Refining a nanobody against a cupin domain

The target is a cupin type-2 domain-containing protein from Hydrogenibacillus schlegelii.

Target sequence: MPQKMLLSEAFSIPADRPFRRIWRRDDPRTDVLIGLKPAQRIPEHSHPGSEVMLLMLQGKLQVTLSGEIIELSVGELLRASGDDQLALDNVGEIDAYVLVILQEHH

Starting nanobody, numbered sequentially along the chain: QVKLEESGGGLVQAGGSLRLSCAASGSISEIDNMGWFRQAPGKEREFVADILWEILFEYYADSVKGRFTIYRDNYKNTVYLQMNSLKPEDTAVYYCNAELYNGPSEYWGQGTQVTVSS

Computed backbone of the complex, before any changes:
């Protein structure tokens, strides 16, 4: 069945933690919605055995990828290995929305 | 409907450890995440940690990061909170929480008391 989402209705970011929600789960693929208010962050973590793609939907993020700092803004995509350490920081002035797609290698 | 049952609370000295358990039953296939909140007397309920169920993606409040570890047991539909290096400030009732994919539905356990003495 097709599923449609309006971004302004999908993201309800708490004041005290990032919004994180699995939107789609079909092994080996997982789609995760992540929302960050200004100054919120997700600290360094990895997804071993997966490829990671980030699709920026609103705002901007500073992405730290194994020590390299990359700015990601609306309209940009970032593909990386899940074996790398990944951190996300909202360094902007508005809520950031990003779609994260994890593709597990079997 | 999801039911959550906590256990593992108790009295412990500062610097000690406890492990909380939260067993989920019912419509567990719809769970998006599970986690822990706590409420000390006279304070607002605060977030402690959660884990996205399918990808084991944890998040911790700053006050517990490095001391607490959340993890799940795939076979028992149970999430655990390993609490190390406990401080008197960790004294609270700890509540298990589960959120479902399909909307704002969330479920709470009855709470388990953790008391950390000096």
């Amino acid at each position: 069945m097709p599923q449609k989402m309006l971004l302004s209705e999908a993201f309800s970011i708490p004041a005290d933690r990032p919004f994180r929600r699995i939107w789609r789960r079909d092994d080996p693929r997982t789609d995760v919605l992540i929302g960050l208010k200004p100054a919120q962050r997700i600290p360094e973590h990895s997804h071993p055995g997966s490829e990671v793609m980030l699709l920026m939907l609103q705002g901007k993020l500073q992405v730290t990828l194994s020590g390299e700092i990359i700015e990601l803004s609306v309209g940009e995509l970032l593909r990386a290995s899940g074996d790398d350490q990944l951190a996300l920081d909202n360094v902007g002035e508005i809520d950031a929305y990003v779609l994260v797609i994890l593709q597990e290698h079997h | 409907q999801v039911k959550l049952e906590e256990s593992g609370g108790g009295l412990v000295q500062a610097g000690g450890s406890l492990r909380l358990s939260c067993a989920a039953s019912g419509s567990i296939s719809e769970i998006d995440n599970m986690g822990w909140f706590r409420q000390a007397p006279g304070k607002e309920r605060e977030f402690v940690a959660d884990i996205l169920w399918e990808i084991l993606f944890e998040y911790y409040a700053d006050s517990v990061k490095g001391r607490f570890t959340i993890y799940r047991d795939n076979y028992k539909n149970t999430v655990y909170l390993q609490m190390n290096s406990l401080k008197p400030e960790d004294t609270a009732v700890y509540y298990c929480n589960a959120e479902l994919y399909n909307g704002p539905s969330e479920y709470w356990g009855q709470g388990t008391q953790v008391t950390v003495s000096s």

Every structure and binding outcome here is a computer prediction, not a measurement.

Proline in place of the binder's Gly103, in CDR3, would impair predicted recognition of the target. True?

Result: Not true; predicted recognition stays steady. Gly103 only grazes the target's Arg21 and proline makes no lasting contact, so little seems to be at stake here. The starting design remains the incumbent, the best so far, on which each variant is built and against which it is judged.

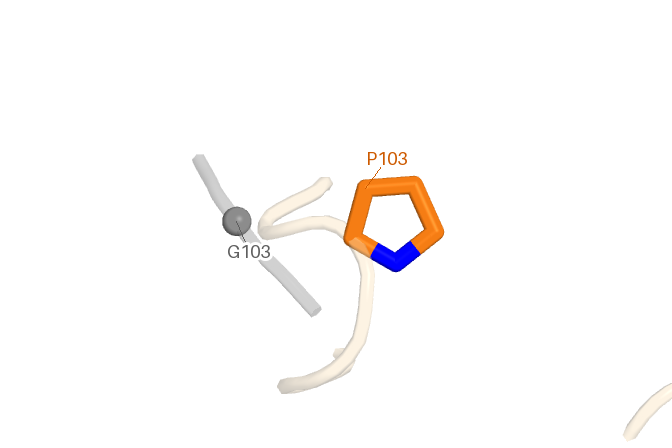
Proline in place of Gly103, with the old binder laid onto the new pose, the old side chain gray, the new one orange and no target residue (blue in these close-ups) near enough to draw. These views use one predicted model apiece and draw its polar contacts as dashes; the description keeps to bonds found in a majority of the models.

If tyrosine in place of the binder's Asp32, in CDR1, were the only difference from the incumbent, would predicted binding remain the same?

Result: No, it would increase. Aspartate touches the target's Arg21 and hydrogen-bonds to the backbone of Ile22. Tyrosine gives up that bond but still lies against Arg21, and the binder's Tyr101 gains a backbone hydrogen bond to the same arginine. An aromatic ring offers arginine a broad surface, which may contribute. Tyr32 is carried forward.

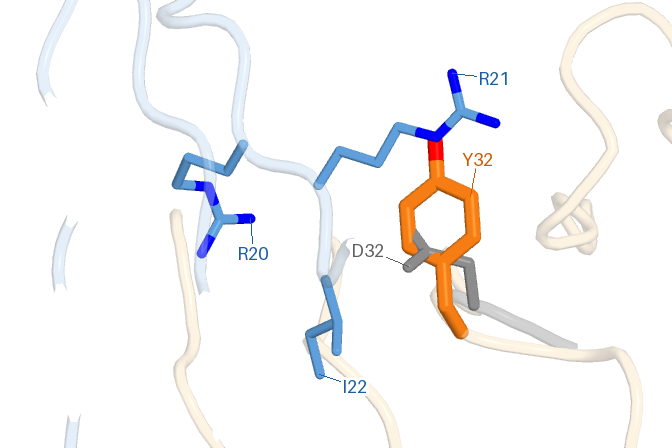
Tyrosine in place of Asp32, with target Arg20, Arg21 and Ile22.

Are threonine in place of the binder's Tyr32 and glutamine in place of Tyr59, in CDR2, a predicted upgrade?

Result: No, they are a predicted downgrade. Threonine meets the target's Ile22 instead of Arg21, and the binder's Tyr101 loses its backbone bond. Glutamine keeps the target's Arg17 and Arg20 but loses Pro18 and Pro43. Rings pack well against prolines, so that loss may matter, though either replacement could be responsible.

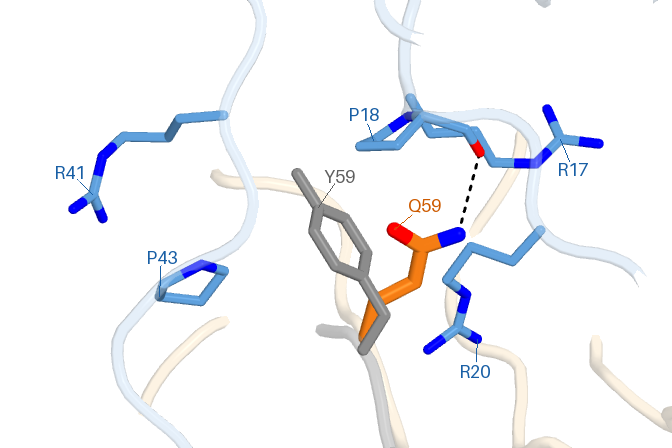
Glutamine in place of Tyr59, with target Arg17, Pro18, Arg20, Arg41 and Pro43.

What affinity change is expected with phenylalanine in place of the binder's Tyr32 and lysine in place of Tyr101, in CDR3?

Result: A large predicted decrease. The variant cannot be placed reliably on the target, so its contacts are unknown. Phenylalanine removes only a hydroxyl, while lysine brings positive charge to a site beside the target's Arg21 and hydrophobic Ile22. Repulsion is plausible but not isolated.

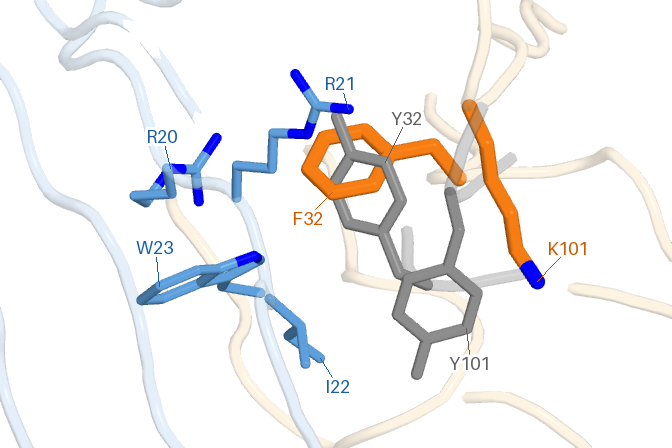
Phenylalanine in place of Tyr32 and lysine in place of Tyr101, with target Arg20, Arg21, Ile22 and Trp23.

Are glutamine in place of the binder's Asp50 and serine in place of Ile55, both in CDR2, with phenylalanine in place of Tyr101, expected to increase affinity?

Result: No; a large decrease is expected, and no trustworthy arrangement emerges. In the incumbent, Asp50 forms a salt bridge with the target's Arg20, and Ile55 rests against its Ile22, Thr30 and Leu102. Neutral glutamine cannot supply the charge, nor small serine the hydrophobic bulk, but the three effects cannot be separated.

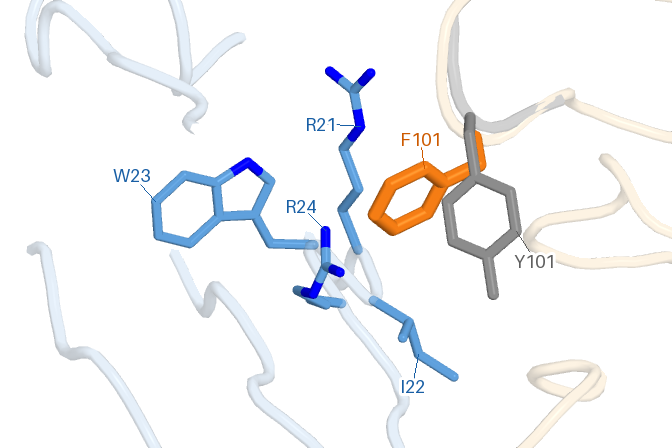
Phenylalanine in place of Tyr101, with the variant laid onto the earlier design's pose beside target Arg21, Ile22, Trp23 and Arg24.

Tryptophan in place of the binder's Tyr32, glutamine in place of Ile55 and leucine in place of Gly103 would impair predicted recognition. True?

Result: True, predicted recognition is impaired. Tryptophan spreads across the target's Arg20, Arg21 and Ile22, but neither glutamine nor leucine holds a contact. The binder's Phe57 and Tyr101 also lose their backbone bonds to Arg20 and Arg21. Wider contact at one position need not make a better interface.

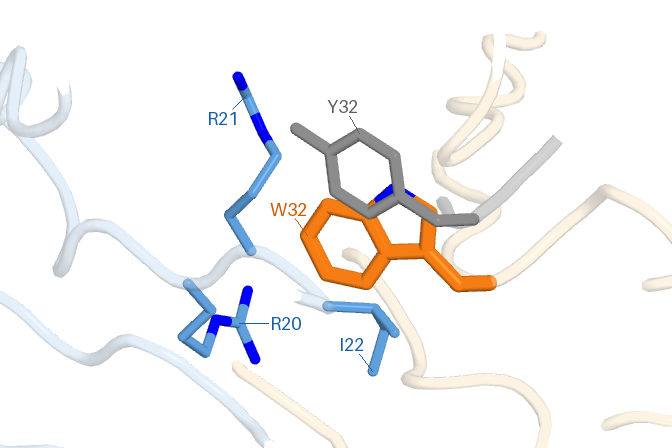
Tryptophan in place of Tyr32, with target Arg20, Arg21 and Ile22.

If isoleucine in place of the binder's Tyr32 and threonine in place of Ile55 were the only differences, would predicted binding remain the same?

Result: No, it would fall sharply, leaving no dependable model of the complex. The pair removes the ring beside the target's Arg21 and puts a smaller, more polar side chain where Ile55 met Ile22 and Leu102. Either could account for the fall.

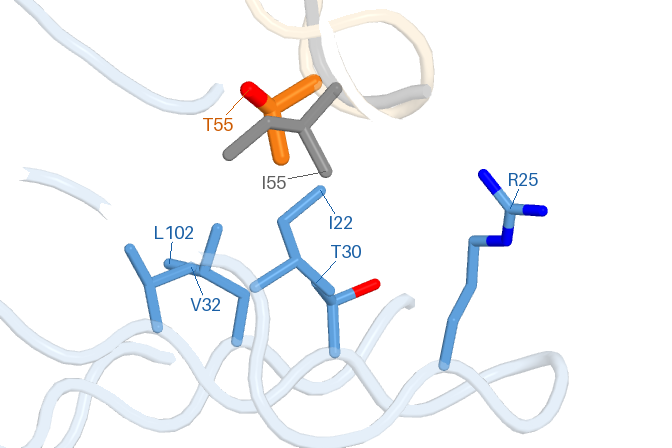
Threonine in place of Ile55, with target Ile22, Arg25, Thr30, Val32 and Leu102.

Are leucine in place of the binder's Asp50 and tyrosine in place of Leu100, in CDR3, a predicted upgrade?

Result: No, they are a large predicted downgrade, and the binder's placement becomes uncertain. Leu100 has no regular target contact, whereas Asp50 pairs with the target's Arg20. Losing that charge is the likelier cause, although a bulky tyrosine might disturb CDR3.

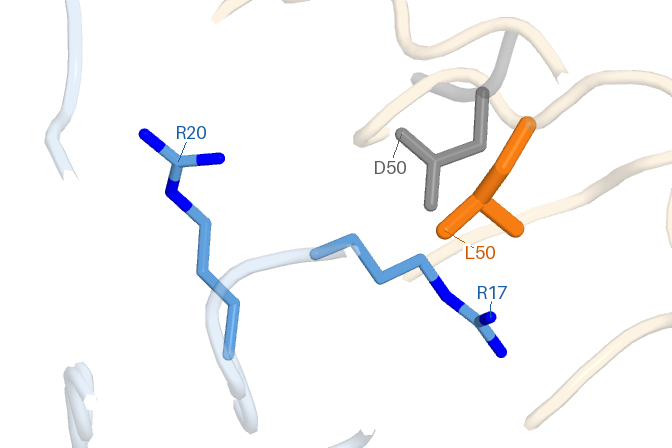
Leucine in place of Asp50, with target Arg17 and Arg20.

What affinity change is expected with aspartate in place of the binder's Glu58, in CDR2, and leucine in place of Tyr101?

Result: None to speak of is predicted. Either acid only brushes the target's Arg20. Leucine keeps the contact with the target's Ile22 but not the backbone bond to Arg21, suggesting that neither this bond nor the ring is indispensable. The incumbent stays.

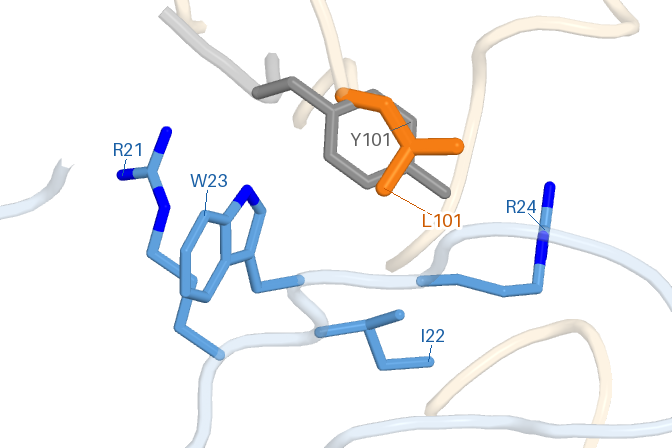
Leucine in place of Tyr101, with target Arg21, Ile22, Trp23 and Arg24.

Are tryptophan in place of the binder's Phe57, in CDR2, and isoleucine in place of Tyr101 expected to increase affinity?

Result: No; little change is expected. Tryptophan keeps phenylalanine's backbone bond to the target's Arg20 and its contacts with Arg20, Ile42, His45 and His47, and also reaches Ile34. Isoleucine keeps the bond to Arg21, but binder positions 52, 55 and 101 all lose touch with the target's Ile22. Gains and losses may cancel, and neither replacement is kept.

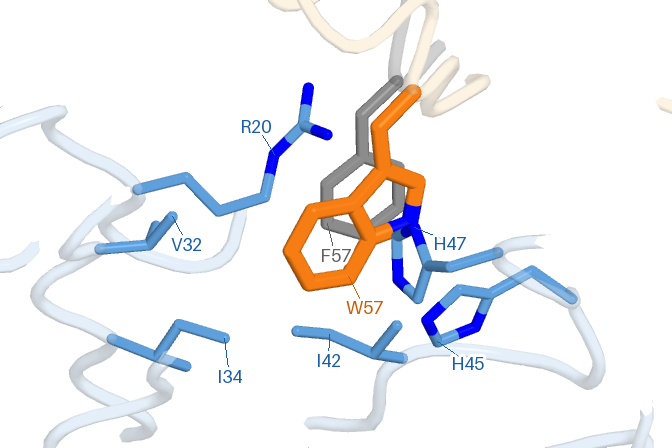
Tryptophan in place of Phe57, with target Arg20, Val32, Ile34, Ile42, His45 and His47.

Leucine in place of the binder's Trp53, tryptophan in place of Phe57 and proline in place of Glu58, all in CDR2, would impair predicted recognition. True?

Result: Not true; predicted recognition improves. Tryptophan again extends to the target's Ile34, this time with the binder's Tyr101 retained. Position 53 stays clear of the target, and proline only skims its Arg20. The binder's Tyr59 trades contact with the target's Arg17 for a hydrogen bond to the Arg41 backbone. Fuller packing or a stiffer loop could help, but no replacement earns the credit alone. All three enter the incumbent.

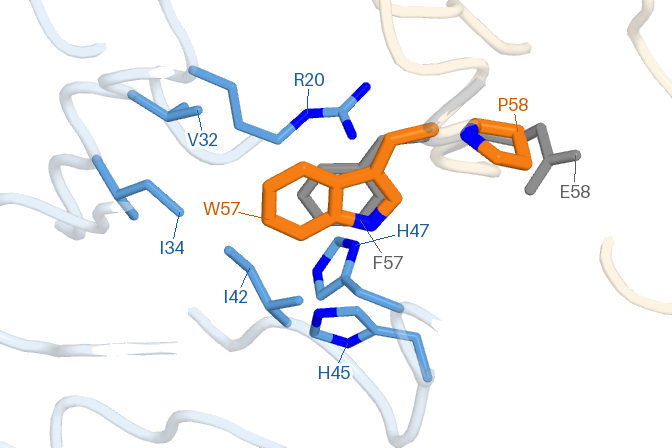
Tryptophan in place of Phe57 and proline in place of Glu58, with target Arg20, Val32, Ile34, Ile42, His45 and His47.

If isoleucine in place of the binder's Leu52, in CDR2, and serine in place of Ile55 were the only differences, would predicted binding remain the same?

Result: No, it would drop steeply, with no credible placement on the target. Leu52 lies against the target's Arg20 and Ile22, and Ile55 against Thr30. Isoleucine branches closer to the backbone than leucine and may fit differently, while serine again strips bulk from position 55.

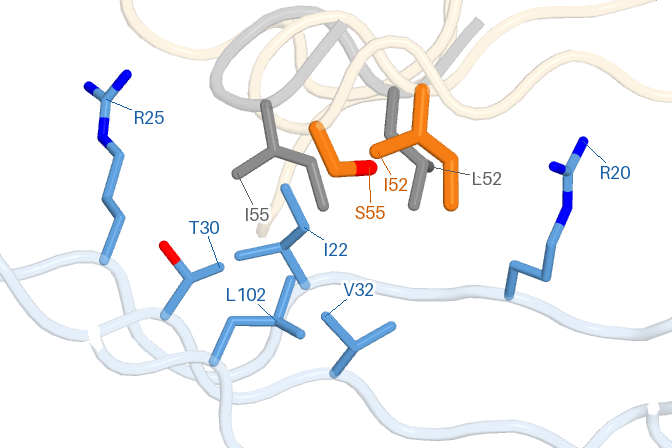
Isoleucine in place of Leu52 and serine in place of Ile55, with target Arg20, Ile22, Arg25, Thr30, Val32 and Leu102.

Is threonine in place of the binder's Gly103 a predicted upgrade?

Result: No, it is a predicted sideways move and is not kept. Threonine makes glancing contact with the target's Arg21, where glycine now makes none. The binder's Tyr59 loses its bond to the target's Arg41 at no evident cost.

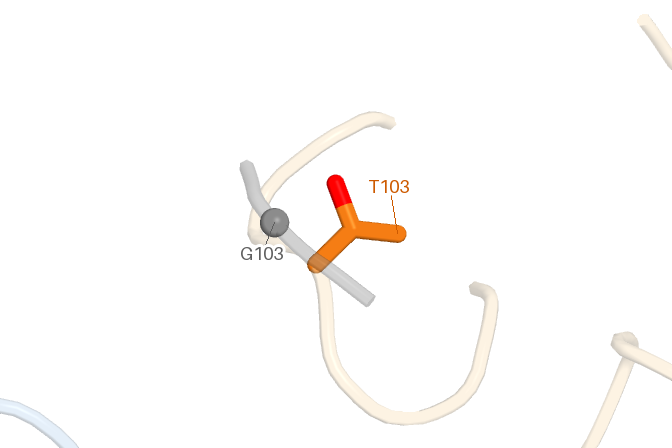
Threonine in place of Gly103, with no target residue near enough to draw.

What affinity change is expected with valine in place of the binder's Ile55 and tyrosine in place of Trp57?

Result: A large predicted decrease. Valine, one carbon shorter, only just reaches the target's Thr30 and Leu102. Tyrosine keeps the backbone bond to the target's Arg20 and touches Ile42 and His45, but no longer nestles against Arg20, Ile34 or His47. Thinner packing at both sites is a plausible cause.

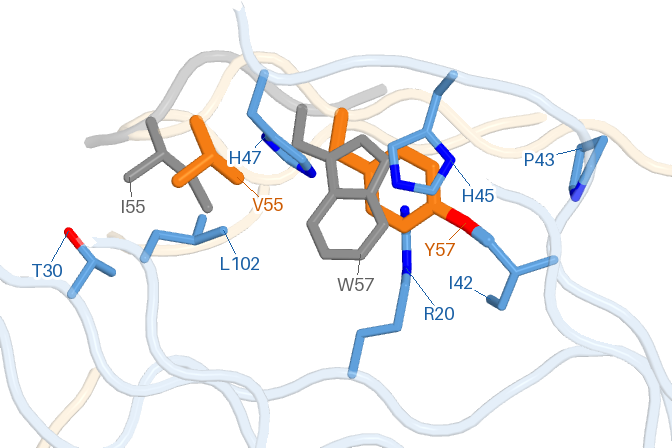
Tyrosine in place of Trp57 and valine in place of Ile55, with target Arg20, Thr30, Ile42, Pro43, His45, His47 and Leu102.

Is alanine in place of the binder's Tyr59 expected to increase affinity?

Result: No; a decrease is expected. Alanine loses the target's Pro18 and Pro43 and the bond to Arg41, leaving a faint contact with Arg20. This lone replacement shows that the tyrosine contributes to the prediction. Because the Thr103 variant lost the same bond without harm, the ring's packing probably matters more.

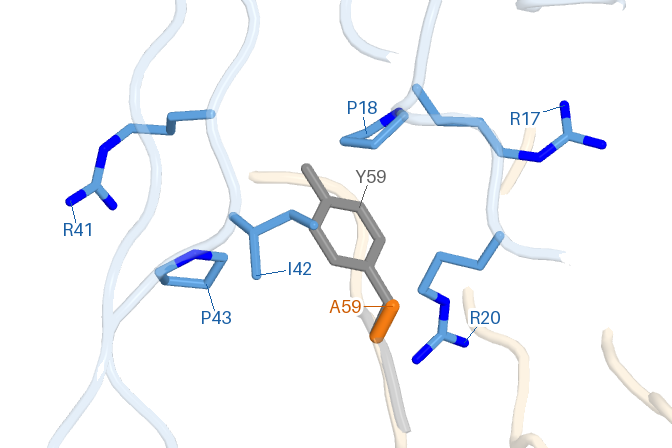
Alanine in place of Tyr59, with target Arg17, Pro18, Arg20, Arg41, Ile42 and Pro43.

Arginine in place of the binder's Pro58, isoleucine in place of Tyr59 and histidine in place of Tyr101 would impair predicted recognition. True?

Result: True, predicted recognition is severely impaired. Arginine brings positive charge near the target's Arg20 while hardly touching it. Isoleucine meets the target's Arg20 and Ile42 instead of the prolines, histidine holds no contact, and the binder's Tyr32 leaves Arg21. A new hydrogen bond from the binder's Trp57 to the target's His45 apparently cannot compensate.

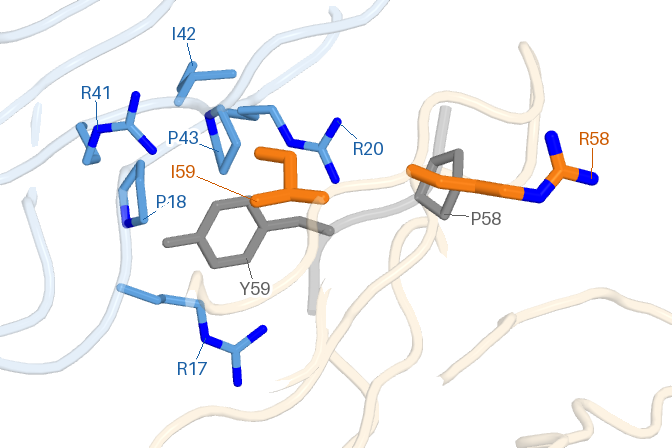
Isoleucine in place of Tyr59 and arginine in place of Pro58, with target Arg17, Pro18, Arg20, Arg41, Ile42 and Pro43.

If tryptophan in place of the binder's Asp50 and proline in place of Ile55 were the only differences, would predicted binding remain the same?

Result: No, it would decrease greatly, and no convincing complex is found. Tryptophan cannot form the salt bridge with the target's Arg20, and proline may reshape the loop where Ile55 meets the target's Thr30. Their shares are unknown.

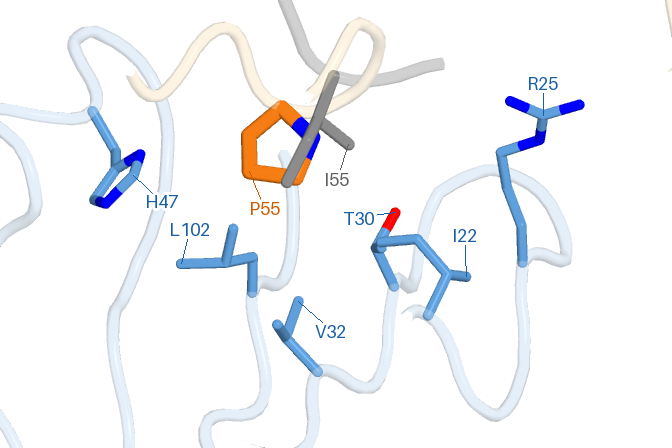
Proline in place of Ile55, with target Ile22, Arg25, Thr30, Val32, His47 and Leu102.

Is tyrosine in place of the binder's Ile55 a predicted upgrade?

Result: No, it is a large predicted downgrade. Tyrosine loses the target's Thr30 without finding another partner, and the binder's Trp57 slips away from the target's Ile42. Alongside the earlier variants, this lone replacement suggests that the site needs isoleucine's particular shape, not simply bulk.

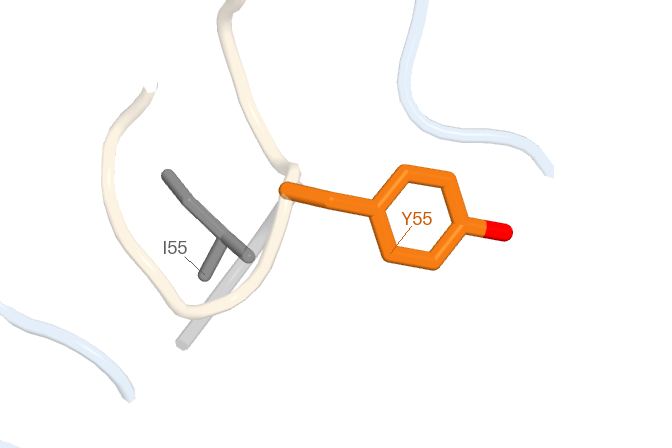
Tyrosine in place of Ile55, with the old binder laid onto the new pose and no target residue near enough to draw.

What affinity change is expected with alanine in place of the binder's Glu54, in CDR2, and methionine in place of Leu100?

Result: A predicted increase. Alanine still touches the target's Arg25 but gives up glutamate's salt bridge to it, and methionine, like leucine, makes no persistent contact. The contacts do not explain the gain, though they suggest that this salt bridge is dispensable. Both replacements are kept.

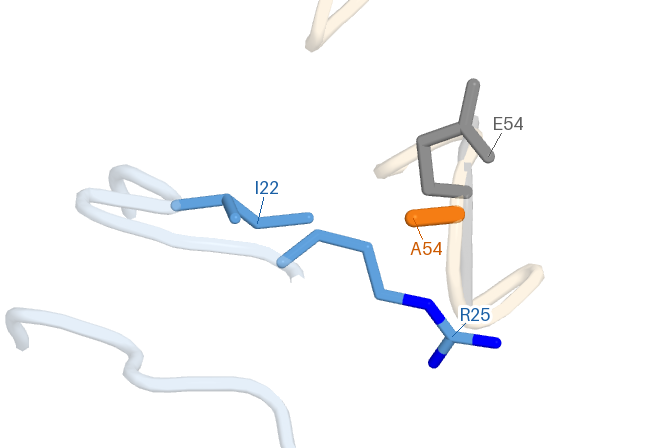
Alanine in place of Glu54, with target Ile22 and Arg25.

This last variant is the best overall, carrying Tyr32, Leu53, Ala54, Trp57, Pro58 and Met100. It is predicted to bind far better than the starting nanobody, although its modelled interface is only moderately certain.

Final sequence: QVKLEESGGGLVQAGGSLRLSCAASGSISEIYNMGWFRQAPGKEREFVADILLAILWPYYADSVKGRFTIYRDNYKNTVYLQMNSLKPEDTAVYYCNAEMYNGPSEYWGQGTQVTVSS

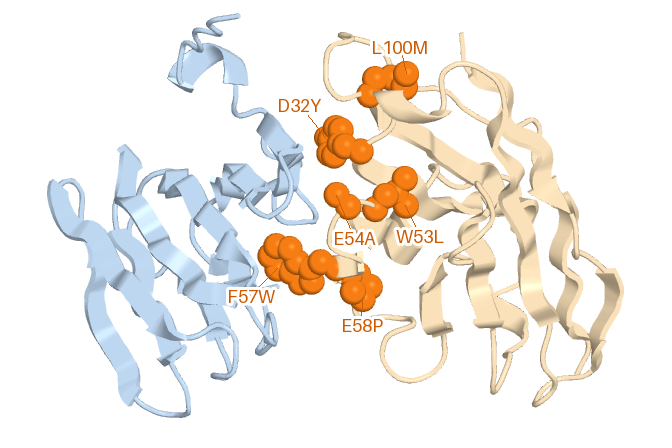
The whole final complex, with the target pale blue, the binder pale orange and side chains that differ from the start as orange spheres.

The predictions favor a binder that covers the target's strand from Arg20 to Ile22, chiefly with CDR2. On the binder, they favor tyrosine at 32 against Arg21 and Ile22, aspartate at 50 paired with Arg20, and leucine at 52 against Arg20 and Ile22, though 50 and 52 are never changed alone. Position 55 prefers isoleucine, against the target's Thr30 and Leu102. Position 57 suits a large aromatic, tryptophan in the best design, among the target's Ile34, Ile42, His45 and His47, and position 59 prefers tyrosine against Pro18 and Pro43. The binder's framework residues Phe37 and Phe47 rest against the target's Arg17 but go untested.

Binder position 101 appears to accept leucine or isoleucine as well as tyrosine, position 103 tolerates proline or threonine, and position 54 needs no charge. The predictions argue against replacing the binder's Ile55 or shrinking its Tyr59. Less certainly, since these changes always come with others, they also argue against removing the charge at 50 or adding positive charge at 58 or 101, close to the target's arginines.